# Substitutions in a minibinder against an HTH merR-type domain

The target is an HTH merR-type domain-containing protein from Betaproteobacteria.

Target sequence: MRIGDLAMIVGVSVATIRYYEQEGLIEEPERSDSNYRSYGSETVARLGFIRRCRSLGMSLTEIRRLLKLTEAPDANCGEVDELLDKHISNVREQRRNLAKLERALRTLRADCHTSGQVRGCGILRDSALISEDSGAQIRK

Starting binder sequence: MTNKEKLDLVEFLMFIYQQAIFAVRALLAEDPNNPVLQRIEAALLKIYYALYDEYDRLDKIVDQERKAKKGGGANQ

Predicted starting complex, target first:
Amino acid sequence: MRIGDLAMIVGVSVATIRYYEQEGLIEEPERSDSNYRSYGSETVARLGFIRRCRSLGMSLTEIRRLLKLTEAPDANCGEVDELLDKHISNVREQRRNLAKLERALRTLRADCHTSGQVRGCGILRDSALISEDSGAQIRK
Amino acid sequence: MTNKEKLDLVEFLMFIYQQAIFAVRALLAEDPNNPVLQRIEAALLKIYYALYDEYDRLDKIVDQERKAKKGGGANQ
């Protein structure tokens, strides 16, 4: 299949696929008889694996390490356990951070609700809150 | 524009349309039989695959240009 189909199937951008090729996380494909970049089912599976690991909060360095372990059948199970424990800890930390964000959003929501009008909304009056939140939303 | 610059632009446009398609698909997950959302998705896919054909065309040209500069074509 060609890179545009691969991107759509796996749910990553073409730029991301090219980046993973450059980083050696997936093999650079051979060109087809029509001189297109041609990707096989093994590349689909590998991208799917990488995407799932990324969704679990793994860095590309950690994913590279895990891929090497799957290629070494004699690998120590303790290394896999330690990697998993690190990710469980990272997920736990992300949950704490999301809980903090939820509380902050509820506070901002209550401040705007008290006003009932856009000009009284604390979000729109305080550009520092817009900068702090990064994902600031312009309500108009 | 150079062929490399055109390729980069098409790649960026594919990314934009891919994001729009995924957003529409998320809405369809909650309302799967919505005919307006189905038509919007179909239109976006048509544009995406037109850009995809242009991407593949430009990628081949850019690759040939890169090989011509690097190897001079001497050994094949």
């Amino acid at each position: 299949m060609r890179i545009g189909d691969l991107a759509m199937i796996v749910g990553v951008s073409v730029a991301t696929i090219r980046y993973y090729e450059q980083e050696g996380l997936i093999e650079e494909p051979e060109r087809s008889d029509s001189n297109y970049r041609s990707y096989g089912s093994e590349t689909v599976a590998r991208l799917g694996f990488i995407r799932r690991c990324r969704s679990l909060g793994m860095s590309l360095t950690e994913i590279r390490r895990l891929l090497k372990l799957t290629e070494a059948p004699d690998a120590n199970c303790g290394e896999v356990d330690e990697l998993l424990d690190k990710h469980i800890s990272n997920v736990r930390e992300q949950r704490r951070n999301l809980a903090k964000l939820e509380r902050a959003l509820r506070t901002l929501r209550a401040d705007c609700h008290t006003s009932g009008q856009v000009r009284g909304c604390g979000i729109l009056r305080d550009s520092a809150l817009i900068s702090e939140d990064s994902g600031a939303q312009i309500r108009k | 524009m150079t062929n490399k610059e055109k390729l980069d632009l098409v790649e960026f446009l594919m990314f934009i349309y891919q994001q729009a398609i995924f957003a529409v698909r998320a809405l369809l997950a909650e309302d799967p039989n919505n005919p307006v959302l189905q038509r919007i998705e179909a239109a976006l896919l048509k544009i995406y695959y037109a850009l995809y054909d242009e991407y593949d065309r430009l990628d081949k040209i850019v690759d040939q240009e890169r090989k011509a500069k690097k190897g001079g074509g001497a050994n094949q």

All structures and binding outcomes here are computed predictions, and none is a measurement.

## 1. E11Q, F22M and K60R

Q: In the starting binder, E11 rests against target V14 and A15, F22 against target M8 and G11, and K60 against target N35. Is the combination of E11Q, F22M and K60R predicted to be beneficial, detrimental or neutral?

A: Neutral, so the starting binder remains the parent sequence, the best design so far. Q11 keeps only target A15, M22 has no stable contact, and R60 still meets target N35. The lost contacts may be dispensable, though the substitutions could also offset one another.

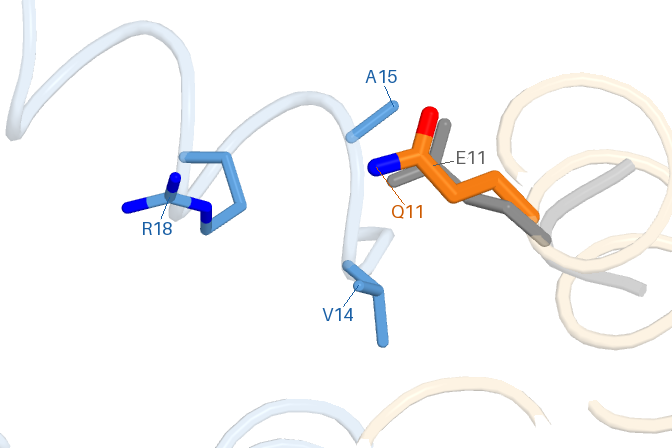
E11Q beside target V14, A15 and R18, with the old side chain gray, the new one orange and target residues blue. Dashes in these pictures mark polar contacts in a single prediction; only those that persist from model to model count as bonds in the text.

## 2. R25A

Q: R25, on the binder's first helix, only grazes target M8. Is the R25A mutant expected to bind less or more avidly than the parent sequence?

A: Less avidly, by prediction. The mutant cannot be placed reliably on the target, and so faint an original contact does not explain the loss.

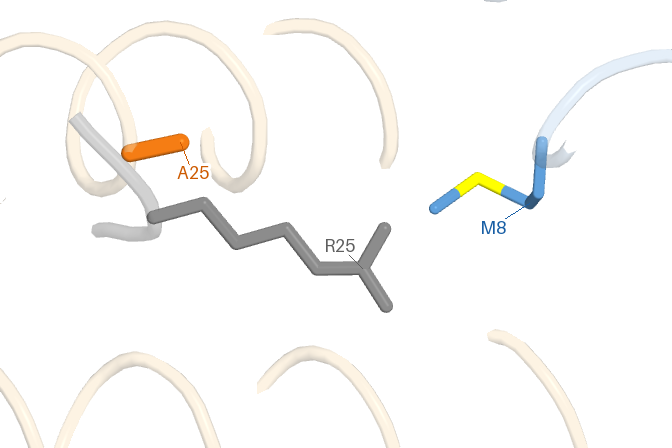
R25A near target M8.

## 3. Y55K

Q: Y55, on the binder's second helix, lies against target I3 and V14 and hydrogen-bonds to target R18. Does Y55K strengthen the predicted hold on the target?

A: No, predicted binding weakens, and the mutant's position is uncertain. Lysine probably covers these hydrophobic residues less well than an aromatic ring, and it would bring a positive charge near target R18.

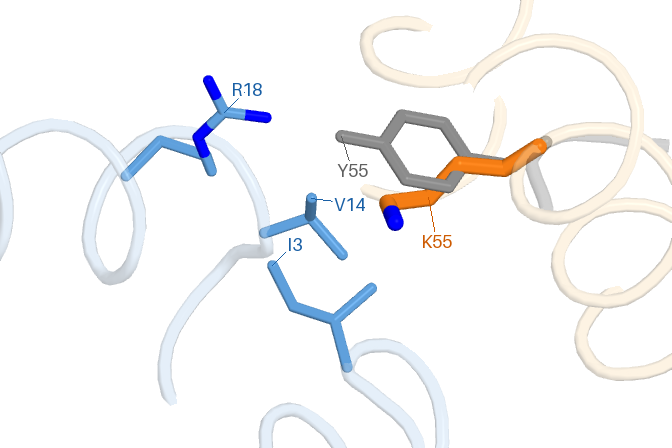
Y55K overlaid on the parent's pose, with target I3, V14 and R18.

## 4. D63W

Q: Binder D63, further along the second helix, touches target R31 and forms a salt bridge with it. Which label fits the prediction for D63W: beneficial, detrimental or neutral?

A: Neutral, and the substitution is not kept. W63 lies against the target's loop residues R31 and N35, and this packing may make up for the lost salt bridge.

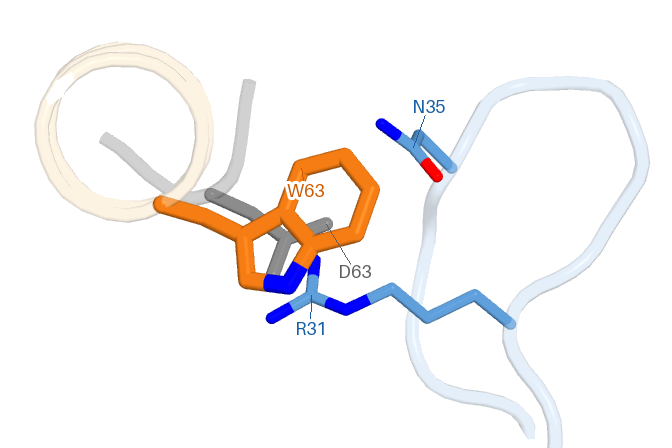
D63W with target R31 and N35.

## 5. D56P

Q: Binder D56, in the second helix, sits against target R2 in a salt bridge. Should the D56P mutant bind less or more avidly than the parent sequence?

A: Less avidly in the model, which finds no dependable binding arrangement. Proline removes the negative charge and tends to disrupt helices, and either effect could contribute.

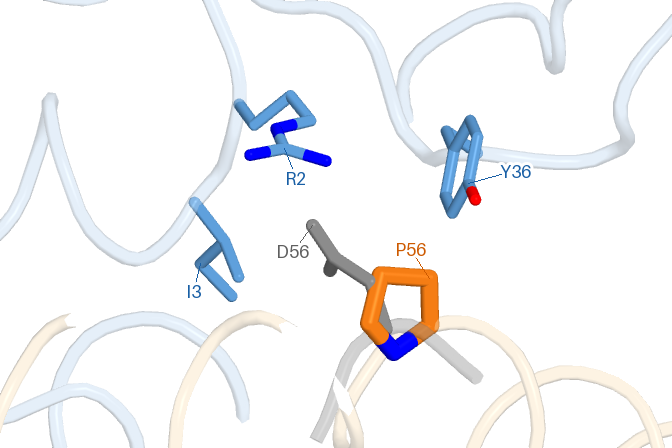
D56P with target R2, I3 and Y36.

## 6. D59Q

Q: Binder D59, also in the second helix, forms salt bridges with target R18, R31 and R37. Does D59Q tighten the binder's modelled grip?

A: No, the modelled grip loosens, and no clear pose emerges. Glutamine can form hydrogen bonds, but this cluster of arginines probably calls for a negative charge.

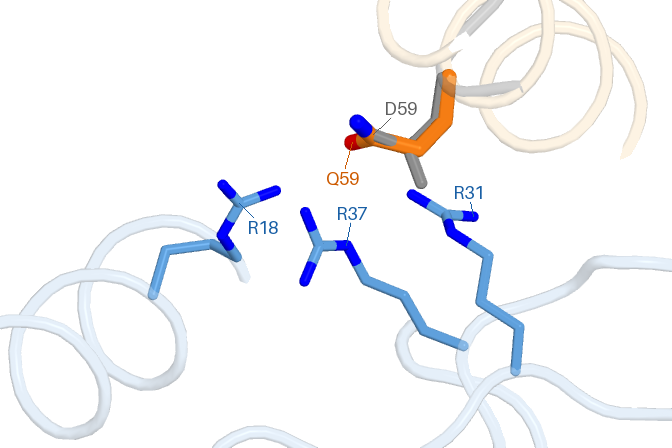
D59Q overlaid on the parent's pose, with target R18, R31 and R37.

## 7. D56N

Q: D56N replaces the binder aspartate that pairs with target R2 with an amide of similar size. Is its predicted effect beneficial, detrimental or neutral?

A: Detrimental, with no trustworthy placement on the target. Asparagine nearly preserves the shape while removing the charge, so this mutant points to the salt bridge more directly than D56P does.

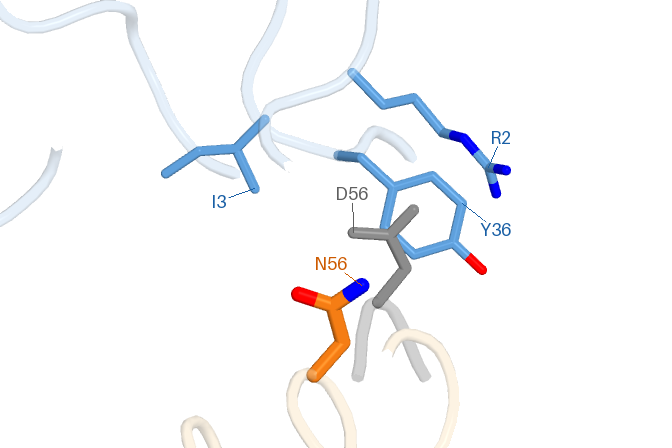
D56N with target R2, I3 and Y36.

## 8. L45E

Q: L45, on the binder's second helix, just brushes target M8. Would you expect the L45E mutant to bind less or more avidly than the parent sequence?

A: About equally avidly, as computed, so the parent sequence stays. That fits a peripheral role for L45, although the mutant's pose is too uncertain to show what the glutamate does.

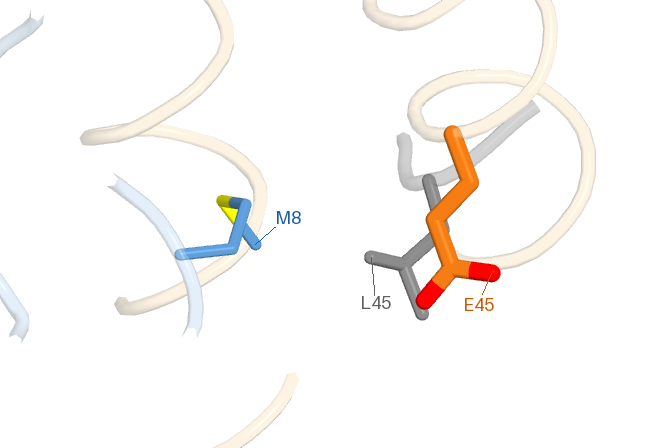
L45E near target M8.

## 9. Y52Q

Q: Binder Y52, on the second helix, lies across target R2, G4 and D5 and hydrogen-bonds to R2 and D5. Does Y52Q strengthen predicted binding?

A: Yes, predicted binding is far stronger, and this mutant becomes the parent sequence. Q52 still touches target R2 and G4 and now hydrogen-bonds to the backbone of target G4 and D5. Near the start of a helix, backbone groups often lack partners, and a slim amide probably reaches them more easily than a bulky ring.

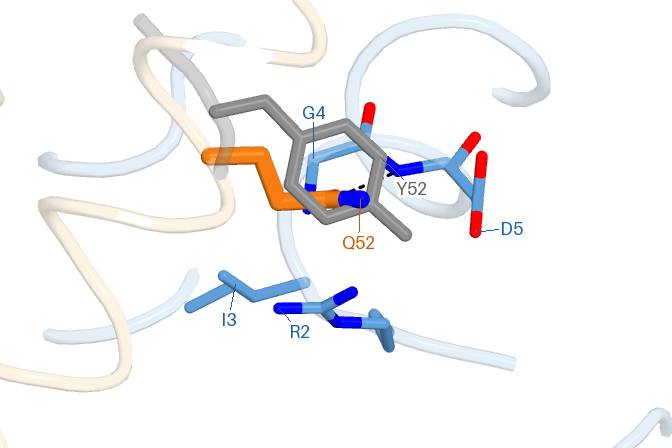
Y52Q with target R2, I3, G4 and D5.

## 10. D59T

Q: In the new parent sequence, D59 still pairs with target R18, R31 and R37. Would you label the computed effect of D59T beneficial, detrimental or neutral?

A: Detrimental. T59 only skims target R31 and R37, and the salt bridges are gone. Both glutamine and threonine fall short here, which suggests that the missing charge is the cause.

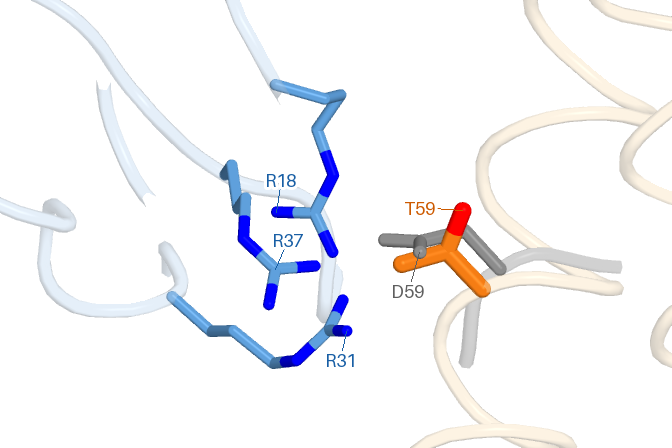
D59T with target R18, R31 and R37.

## 11. Q52N

Q: Binder Q52 touches target R2 and G4 and bonds to the backbone of target G4 and D5. Is the Q52N mutant predicted to bind less or more avidly than the parent sequence?

A: About equally avidly in the prediction, so Q52 stays. N52 keeps the contact with target R2 and the bond to the target's G4 backbone, and it makes a backbone hydrogen bond with R2. An amide of either length seems to suit this spot.

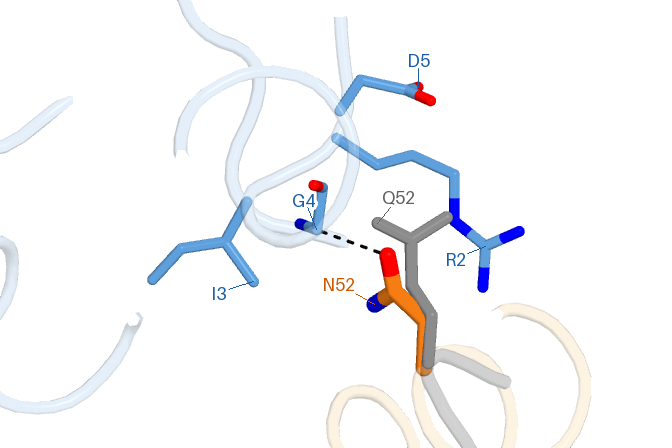
Q52N with target R2, I3, G4 and D5.

## 12. K69R

Q: K69, late in the binder's second helix, has no lasting contact with the target. Does K69R improve the binder's expected hold?

A: No, expected binding stays roughly where it is, and K69 is retained. Arginine does not engage the target either, as seems reasonable for a conservative substitution away from the interface.

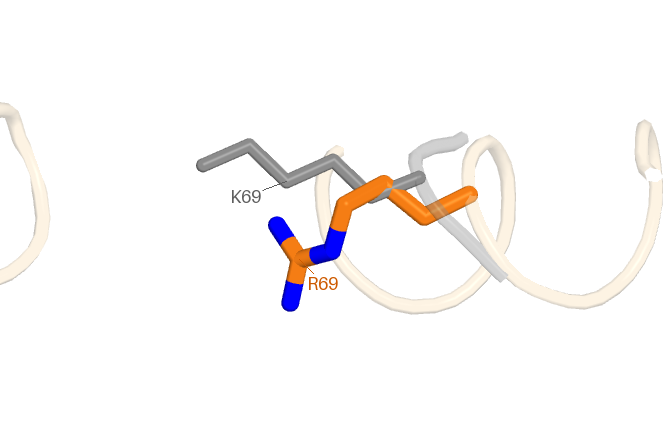
K69R, with no target residue close enough to draw.

## 13. Q18R

Q: Binder Q18, on the first helix, hydrogen-bonds to the backbone of target A7 and V12 and leans on target M8. Is Q18R modelled as beneficial, detrimental or neutral?

A: Detrimental. The new arginine touches target A7, M8 and V12 without the hydrogen bonds, and binder F15 loses its contact with target S13. Glutamine can both donate and accept hydrogen bonds, and it probably matches this stretch of backbone in a way the longer arginine cannot.

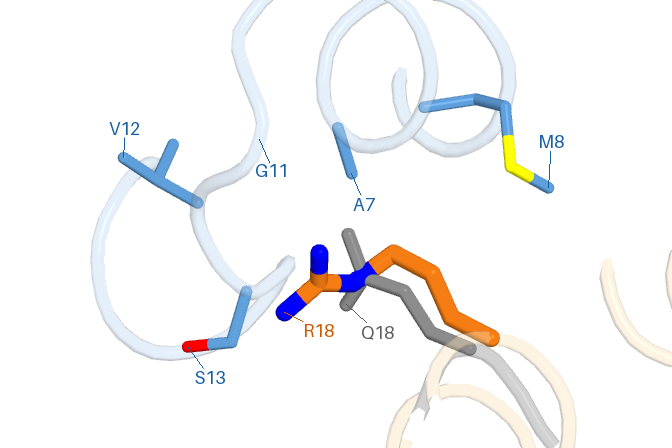
Q18R with target A7, M8, G11, V12 and S13.

## 14. E30K, I40T and K60Y

Q: Binder E30 in the first helix and I40 in the second make no stable target contact, while K60 rests on target N35. Should a mutant with E30K, I40T and K60Y bind less or more avidly than the parent sequence?

A: More avidly, by prediction, and all three substitutions join Y52Q in the parent sequence. Y60 lies against target R31 as well as N35, while K30 and T40 stay out of regular contact. The ring's added packing is a plausible cause, but no mutant separates the three substitutions.

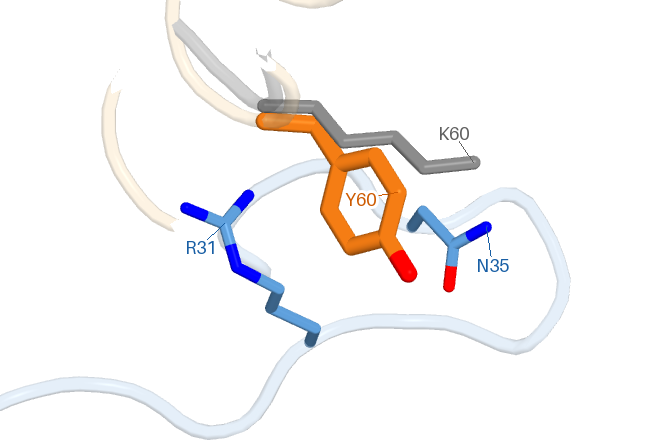
K60Y with target R31 and N35.

## 15. D56Y

Q: In this parent sequence, D56 forms a salt bridge with target R2 and touches target Y36. Does D56Y strengthen the computed hold on the target?

A: No, computed binding becomes far weaker. Y56 hydrogen-bonds to the backbone of target S34 and rests against target N35 and Y36. These loop contacts apparently cannot replace the charge pairing with R2.

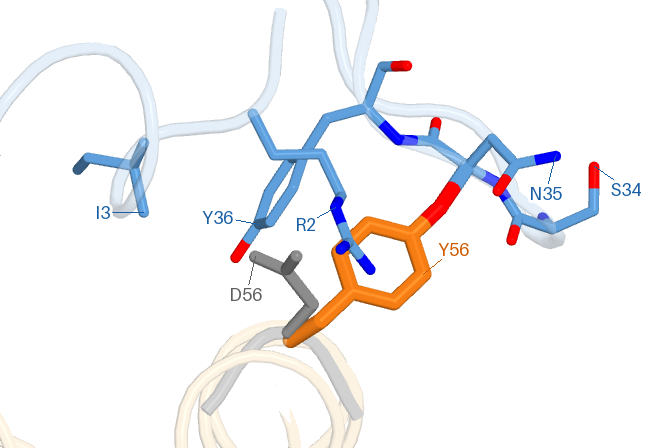
D56Y with target R2, I3, S34, N35 and Y36.

## 16. D56W

Q: D56W puts tryptophan in place of the same binder aspartate, which contacts target R2 and Y36. Which predicted label applies: beneficial, detrimental or neutral?

A: Strongly detrimental. W56 lies along target S34, N35 and Y36 and bonds to the backbone of S34 and N35, but it has no link to target R2. As with proline, asparagine and tyrosine, the lost charge is a likely cause, and bulk may add to the cost.

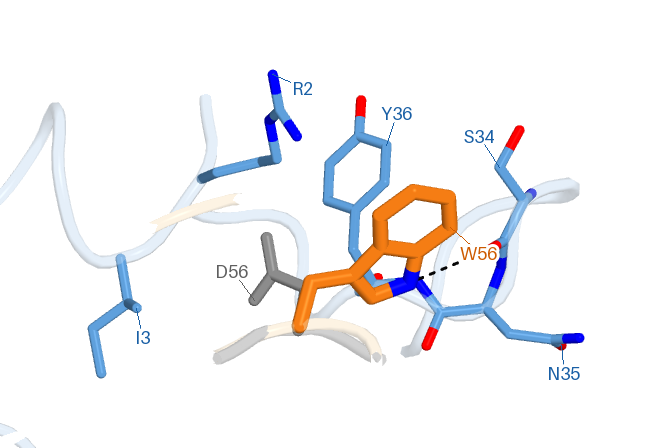
D56W with target R2, I3, S34, N35 and Y36.

## 17. Q18E, Q52F and D56H

Q: Binder Q18 bonds to the target backbone at A7 and V12, binder Q52 does so at G4 and D5, and binder D56 pairs with target R2. With Q18E, Q52F and D56H, is the mutant expected to bind less or more avidly than the parent sequence?

A: Far less avidly, in the model. E18 shifts to target S13 and bonds to the backbone of target V14. F52 covers target R2, I3 and G4 without hydrogen bonds, and H56 touches only target Y36.

The changes spread further. Binder F22 gains contact with target V12, and binder R25 and L45 engage target M8. Meanwhile, binder E11 loses target V14, and binder Y48 loses its bond to the target's G4 backbone. The disrupted polar contacts probably outweigh the gains, but no single substitution can be blamed.

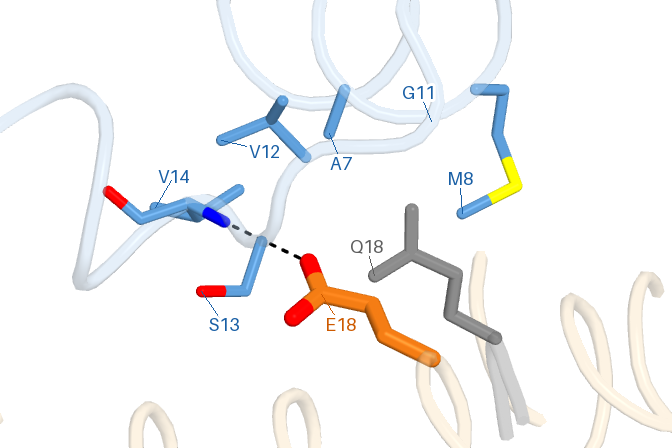
Q18E with target A7, M8, G11, V12, S13 and V14.

## The best design and what the target wants

The best design carries E30K, I40T, Y52Q and K60Y, and it is predicted to bind far better than the starting binder, with a confidently modelled interface.

Its sequence: MTNKEKLDLVEFLMFIYQQAIFAVRALLAKDPNNPVLQRTEAALLKIYYALQDEYDRLDYIVDQERKAKKGGGANQ

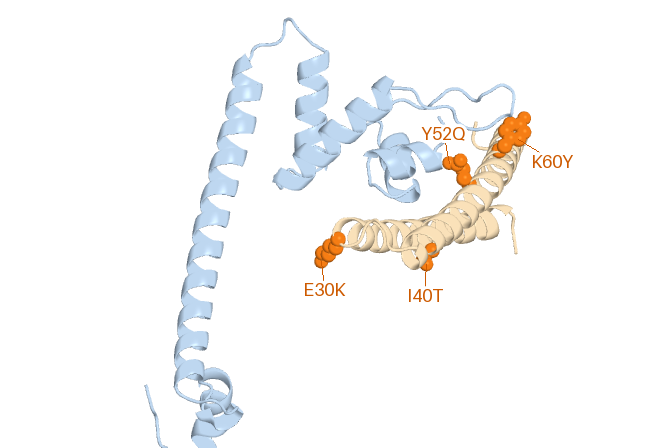
The whole complex, with the target pale blue, the binder pale orange and the side chains changed by E30K, I40T, Y52Q and K60Y as orange spheres.

The predictions favor negative charge opposite the target's arginines. Binder D56 pairs with target R2, and binder D59 with target R31 and R37, and every replacement tried at either position fares worse. Binder D53 and D63 add salt bridges to target R2 and R31 respectively, although D53 is untested and position 63 tolerates tryptophan.

They also favor amides that reach the target's backbone: glutamine at binder position 18, and glutamine or asparagine at 52. Tyrosine is preferred to lysine at binder position 55, over target I3 and V14. Tyrosine may also help at 60, though that gain is shared with E30K and I40T. Binder I21, F22 and Y48 surround target M8, but of these only F22 is varied, in a combination that changes little.

The predictions argue against neutral or bulky residues at binder position 56, neutral ones at 59, arginine at 18, lysine at 55 and an aromatic ring at 52. They also disfavor alanine at 25, for reasons the contacts leave unclear. Above all, they favor keeping the central salt bridges and backbone hydrogen bonds over trading them for extra packing.